Substitutions in a minibinder against the USG-1 protein homolog

The target is the USG-1 protein homolog (usg) of Azotobacter vinelandii.

Target sequence: MSPAIDIAIVGATGTVGAAIVEILEERDFPVGQLHLLASPASAGKSVSFKGRNLRVKSIEAFDFAQVRLVFFAAGQAVTRQYASQARAAGCMLVDLSGALPLQQAPRVVAEVNPQVLEKLEAPCQVTSPASQVVALALALAPLRPLVRWRHLGVTACLPVSSLGREGVAELARQTTELLNGRPPKPRFFDRQIAFNLLGRVGDSDTAGHTGLERRLVEESRQVLDAPELKISVTCLMAPVFFGDSLSLAVQASQAIDPSAVRAALERAPGLELIEPDDCPTVIGDAVGQDVAYVGRVRTGVDDACELDLWIASDNVRKGSALNAVQLAELLIKQGR

Starting binder sequence: SEDQVMELFYYAFRIWFIAFRKMRQGDKEGAIKKLERAKKIFEEIKRLNPDDPEIKELVKKIDELIEEVKRGDPNALEKVEELLTELFRILYELEES

A model of the two together, with the target as the first chain:
Amino acid sequence: MSPAIDIAIVGATGTVGAAIVEILEERDFPVGQLHLLASPASAGKSVSFKGRNLRVKSIEAFDFAQVRLVFFAAGQAVTRQYASQARAAGCMLVDLSGALPLQQAPRVVAEVNPQVLEKLEAPCQVTSPASQVVALALALAPLRPLVRWRHLGVTACLPVSSLGREGVAELARQTTELLNGRPPKPRFFDRQIAFNLLGRVGDSDTAGHTGLERRLVEESRQVLDAPELKISVTCLMAPVFFGDSLSLAVQASQAIDPSAVRAALERAPGLELIEPDDCPTVIGDAVGQDVAYVGRVRTGVDDACELDLWIASDNVRKGSALNAVQLAELLIKQGR
Amino acid sequence: SEDQVMELFYYAFRIWFIAFRKMRQGDKEGAIKKLERAKKIFEEIKRLNPDDPEIKELVKKIDELIEEVKRGDPNALEKVEELLTELFRILYELEES
């Protein structure tokens, strides 16, 4: 029986933070004291945990010496502001925002590169990567022995929940407005998202790439241990509440055997392969599940050296909160 | 507070989507577990809004629906889906208030 560990969750009132609380309870994580932290505006809220009501506290007044483990489940600015304090207090950090540098807080997917955790100097800092990286790594890691990769193309269809509760609220509002015969009035997005696709998520840099697109490239290389891999990424916003959907195109140096690929995917941890005649969806398959779903596995139309596949994954659960809790489980299993 | 109610609502909204999917996949035990969790959240929303007849009616519908799911009512999936539409409308009204 593992000794109980005192924990803080930063961003506890957000969708991902709430999911972390739920998963800690579901998995019977050895939680000692649980401190739920948020902005002053969110302080005072009540969250149920193991039959008890816990009050959300303001992060501004919190003393991190009280806890051994901190989940950063808020935005990057919050992690940048408070991570040094938590580290100075001796806390292990699991960051979900991606604010910490790759070398300082390596990106880890529990089923893909857990050995990275064994090499961390105490106090450990680790990042649960972008939810899209969690999903693609689960599908691609089993294929590394089978396919010598030259290039990876990624189109990531993001749900509005990837931008937090305001994204969810705006899709809901615009959908209701349109179905009631009223013109939508965008507030959070700069245009209509209901019944639409937005081909860019966030601002572009001078070379035309968004921060999220660059993040997906960098994190994928680290998680897959493929620093030389060329990766092309487009992130778009889809009119979907929850769940990442990804189109992956892998270019190899030799012809790909689809039967060997399917066999590897069937054995892959954290992954479920859908029937050949079907396509996984976020609402029909992935949301609420502990695995990512892969389907539409086929070679290219004109190129036996190309492999194409589709992924559906829960951006909040498997792609974020669950992976983060799994990293914490691995850390305490190592005696950290 | 109204901020507190909105945040609880968004969390319950996600749980309801998960319950709907579990029912479609035939995972009735998993769906019941999620519906029970959503029920607790909506009861807290009701406690914070005791005079709101729409929230009171919503909690009542959720209670009835959970019992229908437990009994294996053949119409339960349709009713879970119908309640999603009502949740969209209530969420919209809370955003506008």

All structures and outcomes here are computed rather than measured, so every effect on binding is a prediction.

1. The candidate p.Gln4Glu + p.Tyr11Arg + p.Asp52Asn is predicted to bind as poorly as the starting design. It puts opposite charges into binder helix 1 and removes a charge from a loop. Neither design can be placed reliably on the target, leaving no contacts to compare, and the starting design remains the incumbent.

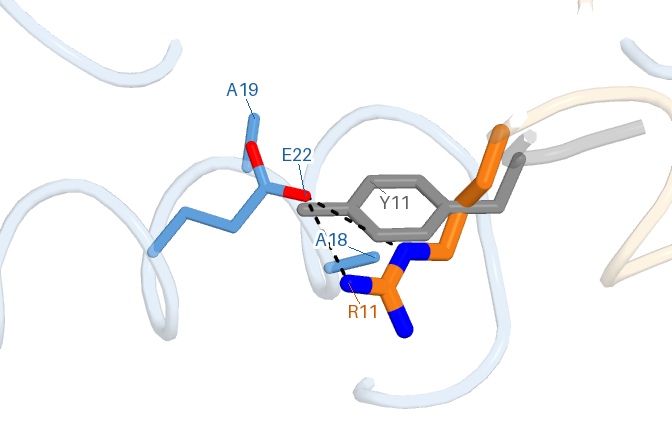
Binder p.Tyr11Arg, with the old side chain in gray, the new one in orange, and target Ala18, Ala19 and Glu22 in blue. Dashes in these pictures mark polar contacts in a single prediction; the text goes by what most predictions agree on, which may be fewer bonds.

2. With p.Lys22Leu + p.Arg89Glu, expected affinity stays equally poor. A positive side chain in binder helix 1 becomes hydrophobic and one in helix 4 becomes negative, but no dependable binding mode emerges. Neither substitution is kept.

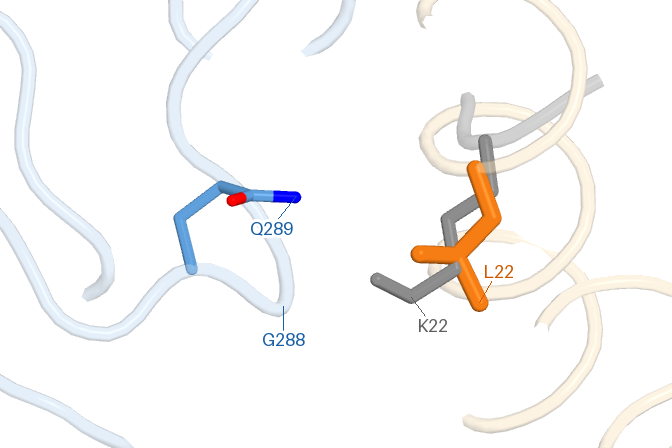
Binder p.Lys22Leu beside target Gly288 and Gln289.

3. The substitution p.Arg21Gln makes no difference to predicted binding. This helix 1 position loses its charge while staying polar, and the binder's placement remains uncertain. Neutralizing it is apparently not enough, and the incumbent stands.

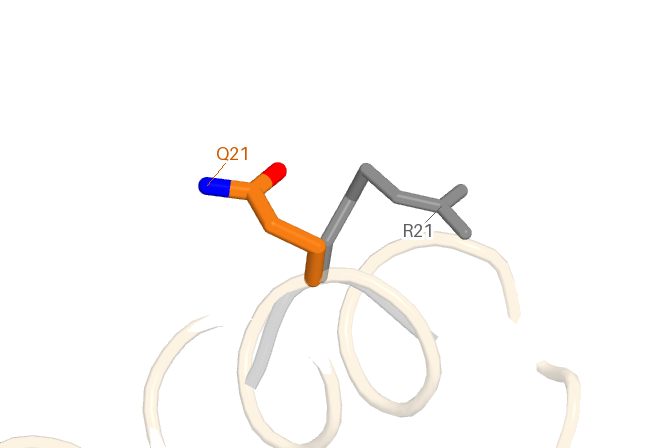
Binder p.Arg21Gln, with the old binder superimposed on the new pose and no target residue near enough to draw.

4. Predicted binding is likewise unchanged by p.Phe13Leu. An aromatic ring in helix 1 gives way to a smaller aliphatic group, and there is still no trustworthy interface to inspect. The candidate is dropped.

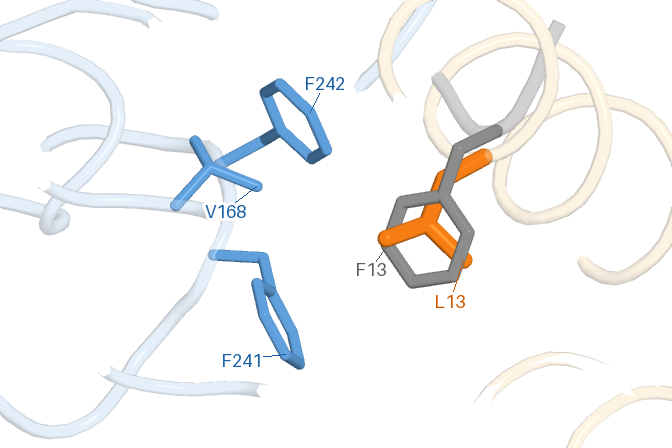
Binder p.Phe13Leu with target Val168, Phe241 and Phe242.

5. The pair p.Met6Trp + p.Arg21Leu is predicted to strengthen binding greatly. The binder now takes a defined position, with its Trp6 lying against target Arg165 and Ala169 and its Leu21 against target Val287. Leucine plausibly suits that nonpolar loop residue better than charged arginine or polar glutamine, although this candidate cannot divide the credit between its substitutions. It becomes the incumbent.

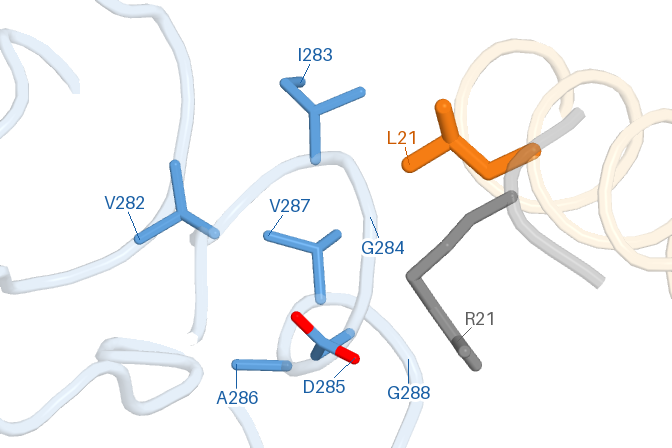
Binder p.Arg21Leu beside the target loop from Val282 to Gly288.

6. Under p.Trp6Met + p.Phe13Leu + p.Leu21Arg + p.Asp51Ser, the modelled interface deteriorates sharply. The binder loses its defined placement, and with it the packing of its Trp6 and Leu21 and the contact of its Phe13 with target Phe241 and Phe242. Binder Asp51, in a loop, has no consistent contact to lose. Undoing both substitutions of candidate 5 is the likeliest cause, and the incumbent stays.

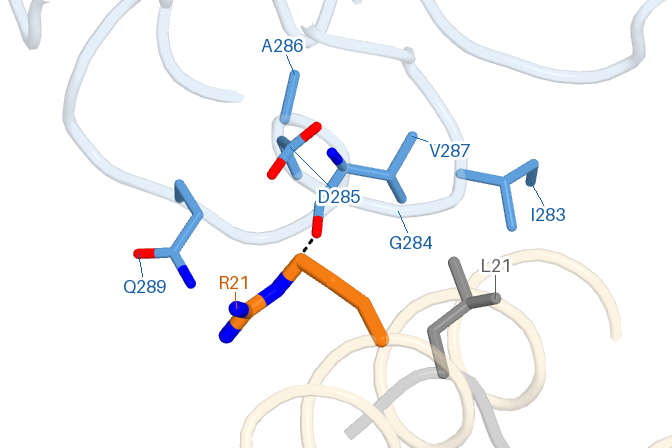
Binder p.Leu21Arg with target Ile283 through Val287 and Gln289.

7. The combination p.Leu21Arg + p.Arg37Glu is expected to reduce affinity greatly. No reliable complex forms in the model, even with binder Trp6 present. In the incumbent, Arg37 of binder helix 2 rests on target Glu22, forms a salt bridge with target Glu25 and hydrogen-bonds to the backbone of target Ser48. Glutamate would probably be repelled by that acidic patch, while binder Arg21 would bring charge to target Val287. Either could explain the loss, and neither is kept.

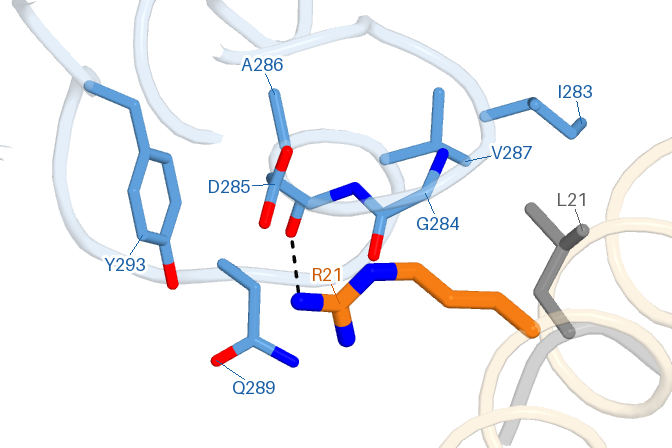
Binder p.Leu21Arg near target Ile283, Val287, Gln289 and Tyr293.

8. Taken together, p.Trp6Leu + p.Gln25Arg + p.Arg47Glu are predicted to be harmless but no help. Binder Leu6 keeps the contact with target Arg165 and gives up target Ala169. Where binder Gln25 hydrogen-bonds to the backbone of target Gly284, arginine also reaches the target backbone at Ile283, Asp285 and Val287. Binder Glu47 removes a like-charge approach to target Arg55 but finds no steady partner. Elsewhere, binder Gln4 loses its contacts with target Ser42, Ala43 and Lys45, while binder Glu7, Tyr11 and Phe88 gain contacts. These changes may cancel, and the incumbent is retained.

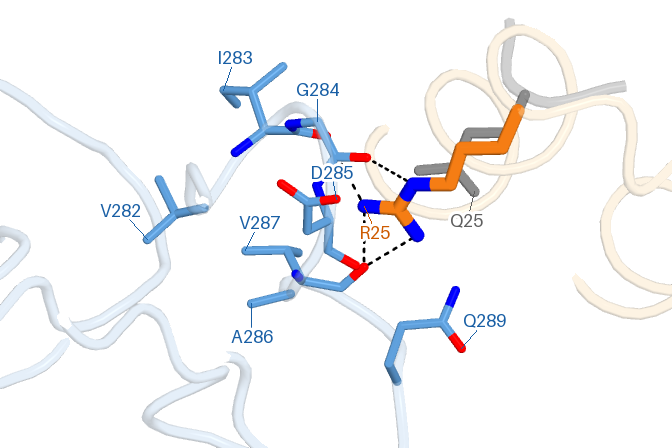
Binder p.Gln25Arg with target Val282 through Val287 and Gln289.

9. With p.Trp6Leu + p.Gln25Arg, the modelled interface improves. Binder Arg25 again bonds along the target loop backbone and lies against target Asp285; its long reach and guanidinium donors are well suited to backbone carbonyls. Binder Leu6 only grazes target Arg165, and binder Glu7 loses its salt bridge to that residue, so Arg25 seems the likelier contributor, though it is not tested alone. Candidate 8 differs only by p.Arg47Glu, which therefore appears unfavorable here despite relieving an apparent repulsion. Leu6 and Arg25 join Leu21 in the new incumbent.

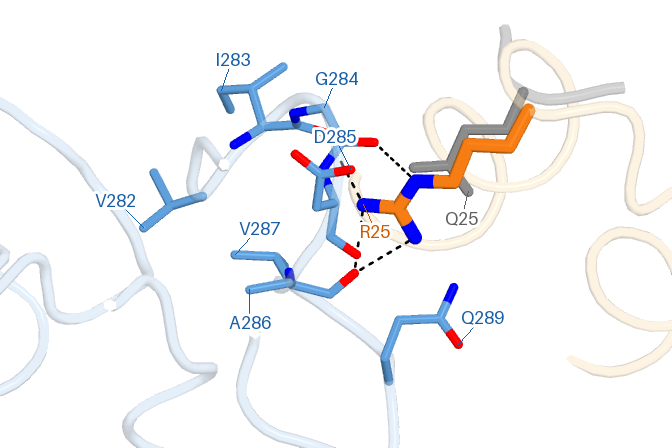
Binder p.Gln25Arg beside the target loop that includes Ile283, Gly284, Asp285 and Val287.

10. The candidate p.Leu6Met + p.Phe13Leu + p.Leu21Arg is predicted to be very harmful. In the incumbent, binder Leu21 sits against target Ile283 and Val287, and binder Phe13 against target Phe241 and Phe242, while binder Leu6 makes little contact. With all three replaced, the binder has no dependable position despite retaining Arg25. Lost hydrophobic packing is a reasonable explanation, and the candidate is discarded.

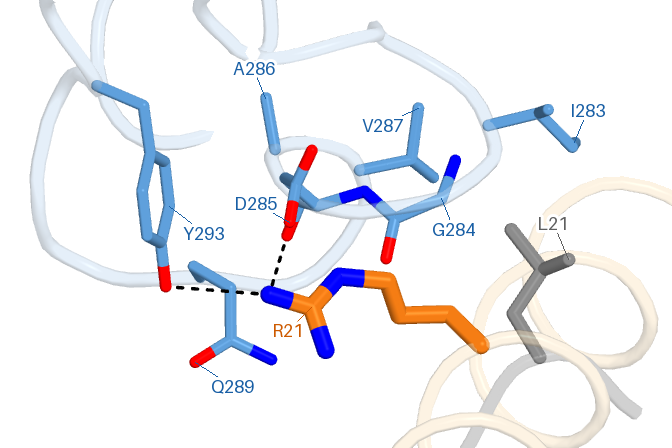
Binder p.Leu21Arg shown with target Ile283 through Val287, Gln289 and Tyr293.

11. The pair p.Leu21Arg + p.Thr85Tyr is predicted to weaken binding severely. Placement again becomes uncertain. Thr85 in binder helix 4 has no regular target partner, which points to the loss of binder Leu21 from target Ile283 and Val287, although a bulky tyrosine could do its own damage. Every design so far with arginine at binder position 21 lacks a reliable interface. The incumbent holds.

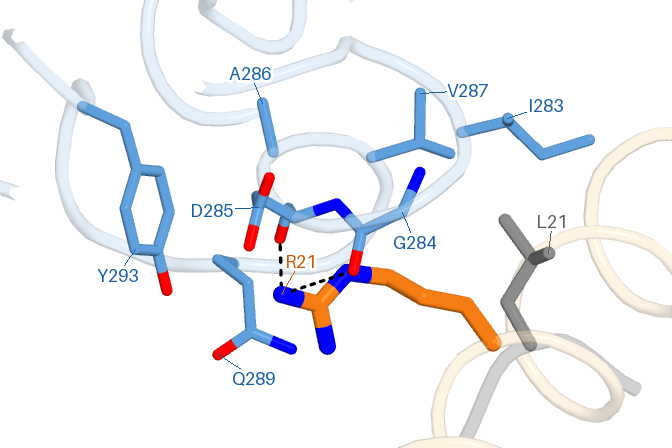
Binder p.Leu21Arg alongside target residues including Ile283, Asp285 and Val287.

12. After p.Glu95Met, expected affinity is about the same. Glu95 in binder helix 4 touches target Ala169, and methionine extends that packing to target Arg165 and Glu166. Binder Phe17 and Leu91 also gain contacts, but binder Tyr10, Arg25 and Lys40 lose some. The extra nonpolar surface seems to redistribute contacts without net benefit, so Glu95 stays.

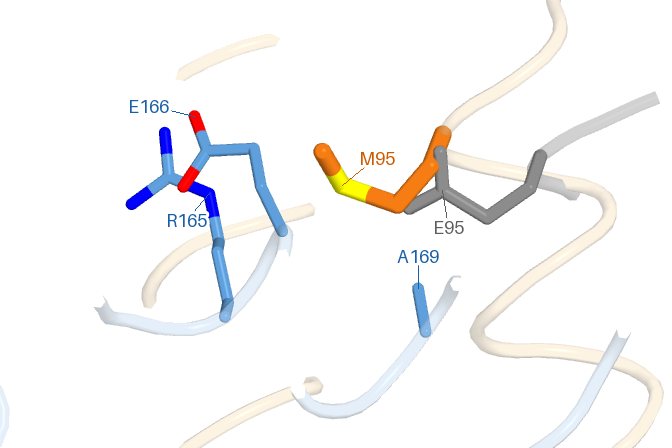
Binder p.Glu95Met with target Arg165, Glu166 and Ala169.

13. The substitutions p.Leu6Met + p.Leu91Phe are predicted to be roughly neutral. Binder Met6, like leucine, only brushes target Arg165. Binder Phe91 reaches target Arg165, Val168 and Ala169, where leucine makes no steady contact. Meanwhile binder Tyr10 changes partners, binder Leu21 loses target Ile283, and binder Tyr92 loses a hydrogen bond to target Arg182. Those losses may offset the larger ring's packing, and the incumbent is unchanged.

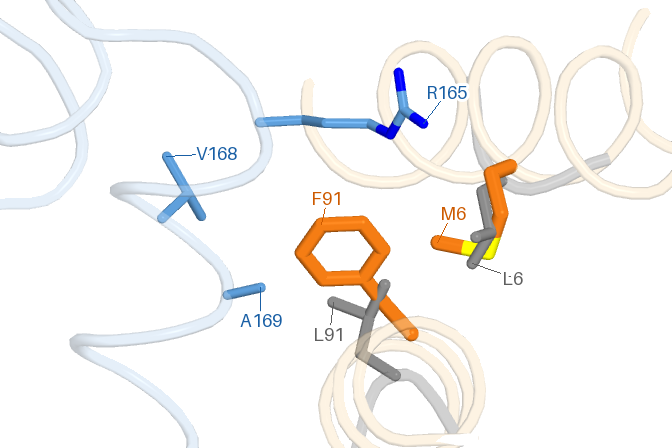
Binder p.Leu6Met + p.Leu91Phe with target Arg165, Val168 and Ala169.

14. The candidate p.Phe13Leu + p.Asp52Asn is expected to enhance affinity. Binder Leu13 gives up the packing against target Phe241 and Phe242, and binder loop position 52 has no steady target contact in either form, so the direct contacts do not explain the gain. Binder Tyr10 moves from target Ala169 to target Gly164 and Phe242, binder Phe88 gains target Val168, and binder Tyr92 loses its bond to target Arg182. The smaller leucine may let neighboring rings settle, though Asn52 could also matter. Leu13 brings no rescue in candidates 4, 6 and 10, so any benefit presumably needs an already docked binder. Both substitutions are carried forward.

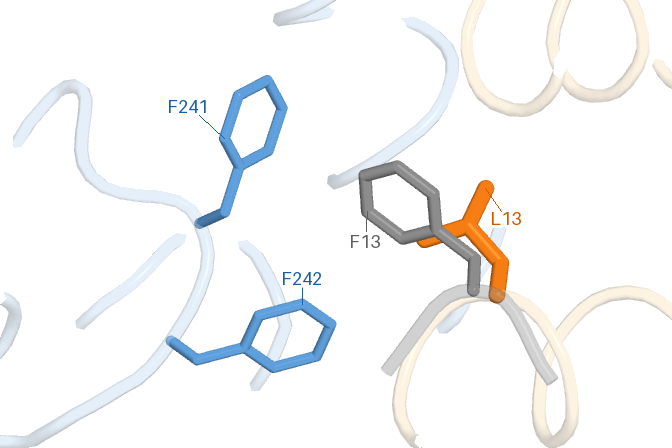
Binder p.Phe13Leu beside target Phe241 and Phe242.

15. The substitution p.Glu7Met is predicted to weaken binding. Glu7 in binder helix 1 hydrogen-bonds to target Thr13 and Ser42 and forms a salt bridge with target Lys45. Methionine, lacking the carboxylate, keeps only the packing against Thr13. Binder Asp3 takes up a salt bridge with target Lys45, and binder Gln4 shifts from target Ser42 and Ala43 to the backbone of target Ser46, but these apparently do not compensate. The incumbent keeps Glu7.

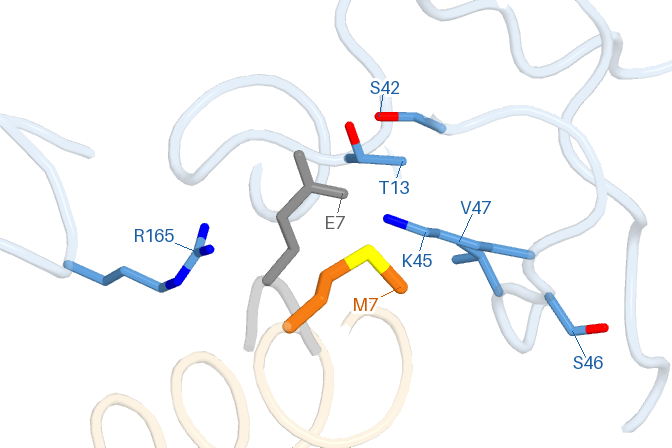
Binder p.Glu7Met among target residues including Thr13, Ser42 and Lys45.

The best design overall is candidate 14, which carries p.Met6Leu + p.Phe13Leu + p.Arg21Leu + p.Gln25Arg + p.Asp52Asn. Its interface is modelled with confidence, and it is predicted to bind far better than the starting design.

Final binder sequence: SEDQVLELFYYALRIWFIAFLKMRRGDKEGAIKKLERAKKIFEEIKRLNPDNPEIKELVKKIDELIEEVKRGDPNALEKVEELLTELFRILYELEES

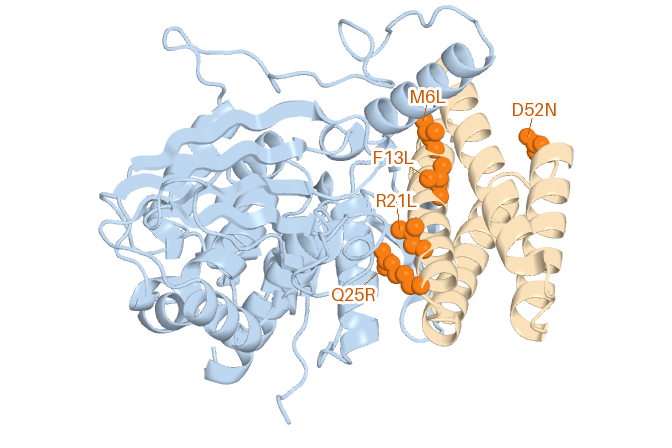
The whole final complex, with the target in pale blue, the binder in pale orange and the side chains that differ from the start as orange spheres.

The predictions favor a binder that holds the target's Ile283 to Val287 loop with a hydrophobic side chain at position 21, here leucine, and a long hydrogen-bond donor at 25, here arginine, although neither is introduced alone. Earlier in helix 1, they favor a carboxylate at binder position 7 for target Thr13, Ser42 and Lys45. Binder position 6 tolerates several nonpolar residues, and 13 need not be aromatic.

Other contacts in the final model are less tested. Binder Tyr10, Phe17 and Phe88 cover the hydrophobic patch of target Val168, Phe241 and Phe242, and binder Tyr92 lies along the target helix from Ala169 to Thr176. Binder Arg14, Lys34 and Arg37 pair with acidic target residues.

The predictions argue against arginine at binder position 21, removing the carboxylate at 7, and reversing the charge at 47 or possibly 37. Added nonpolar contact at binder positions 91 and 95 brings no predicted gain in the candidates tried.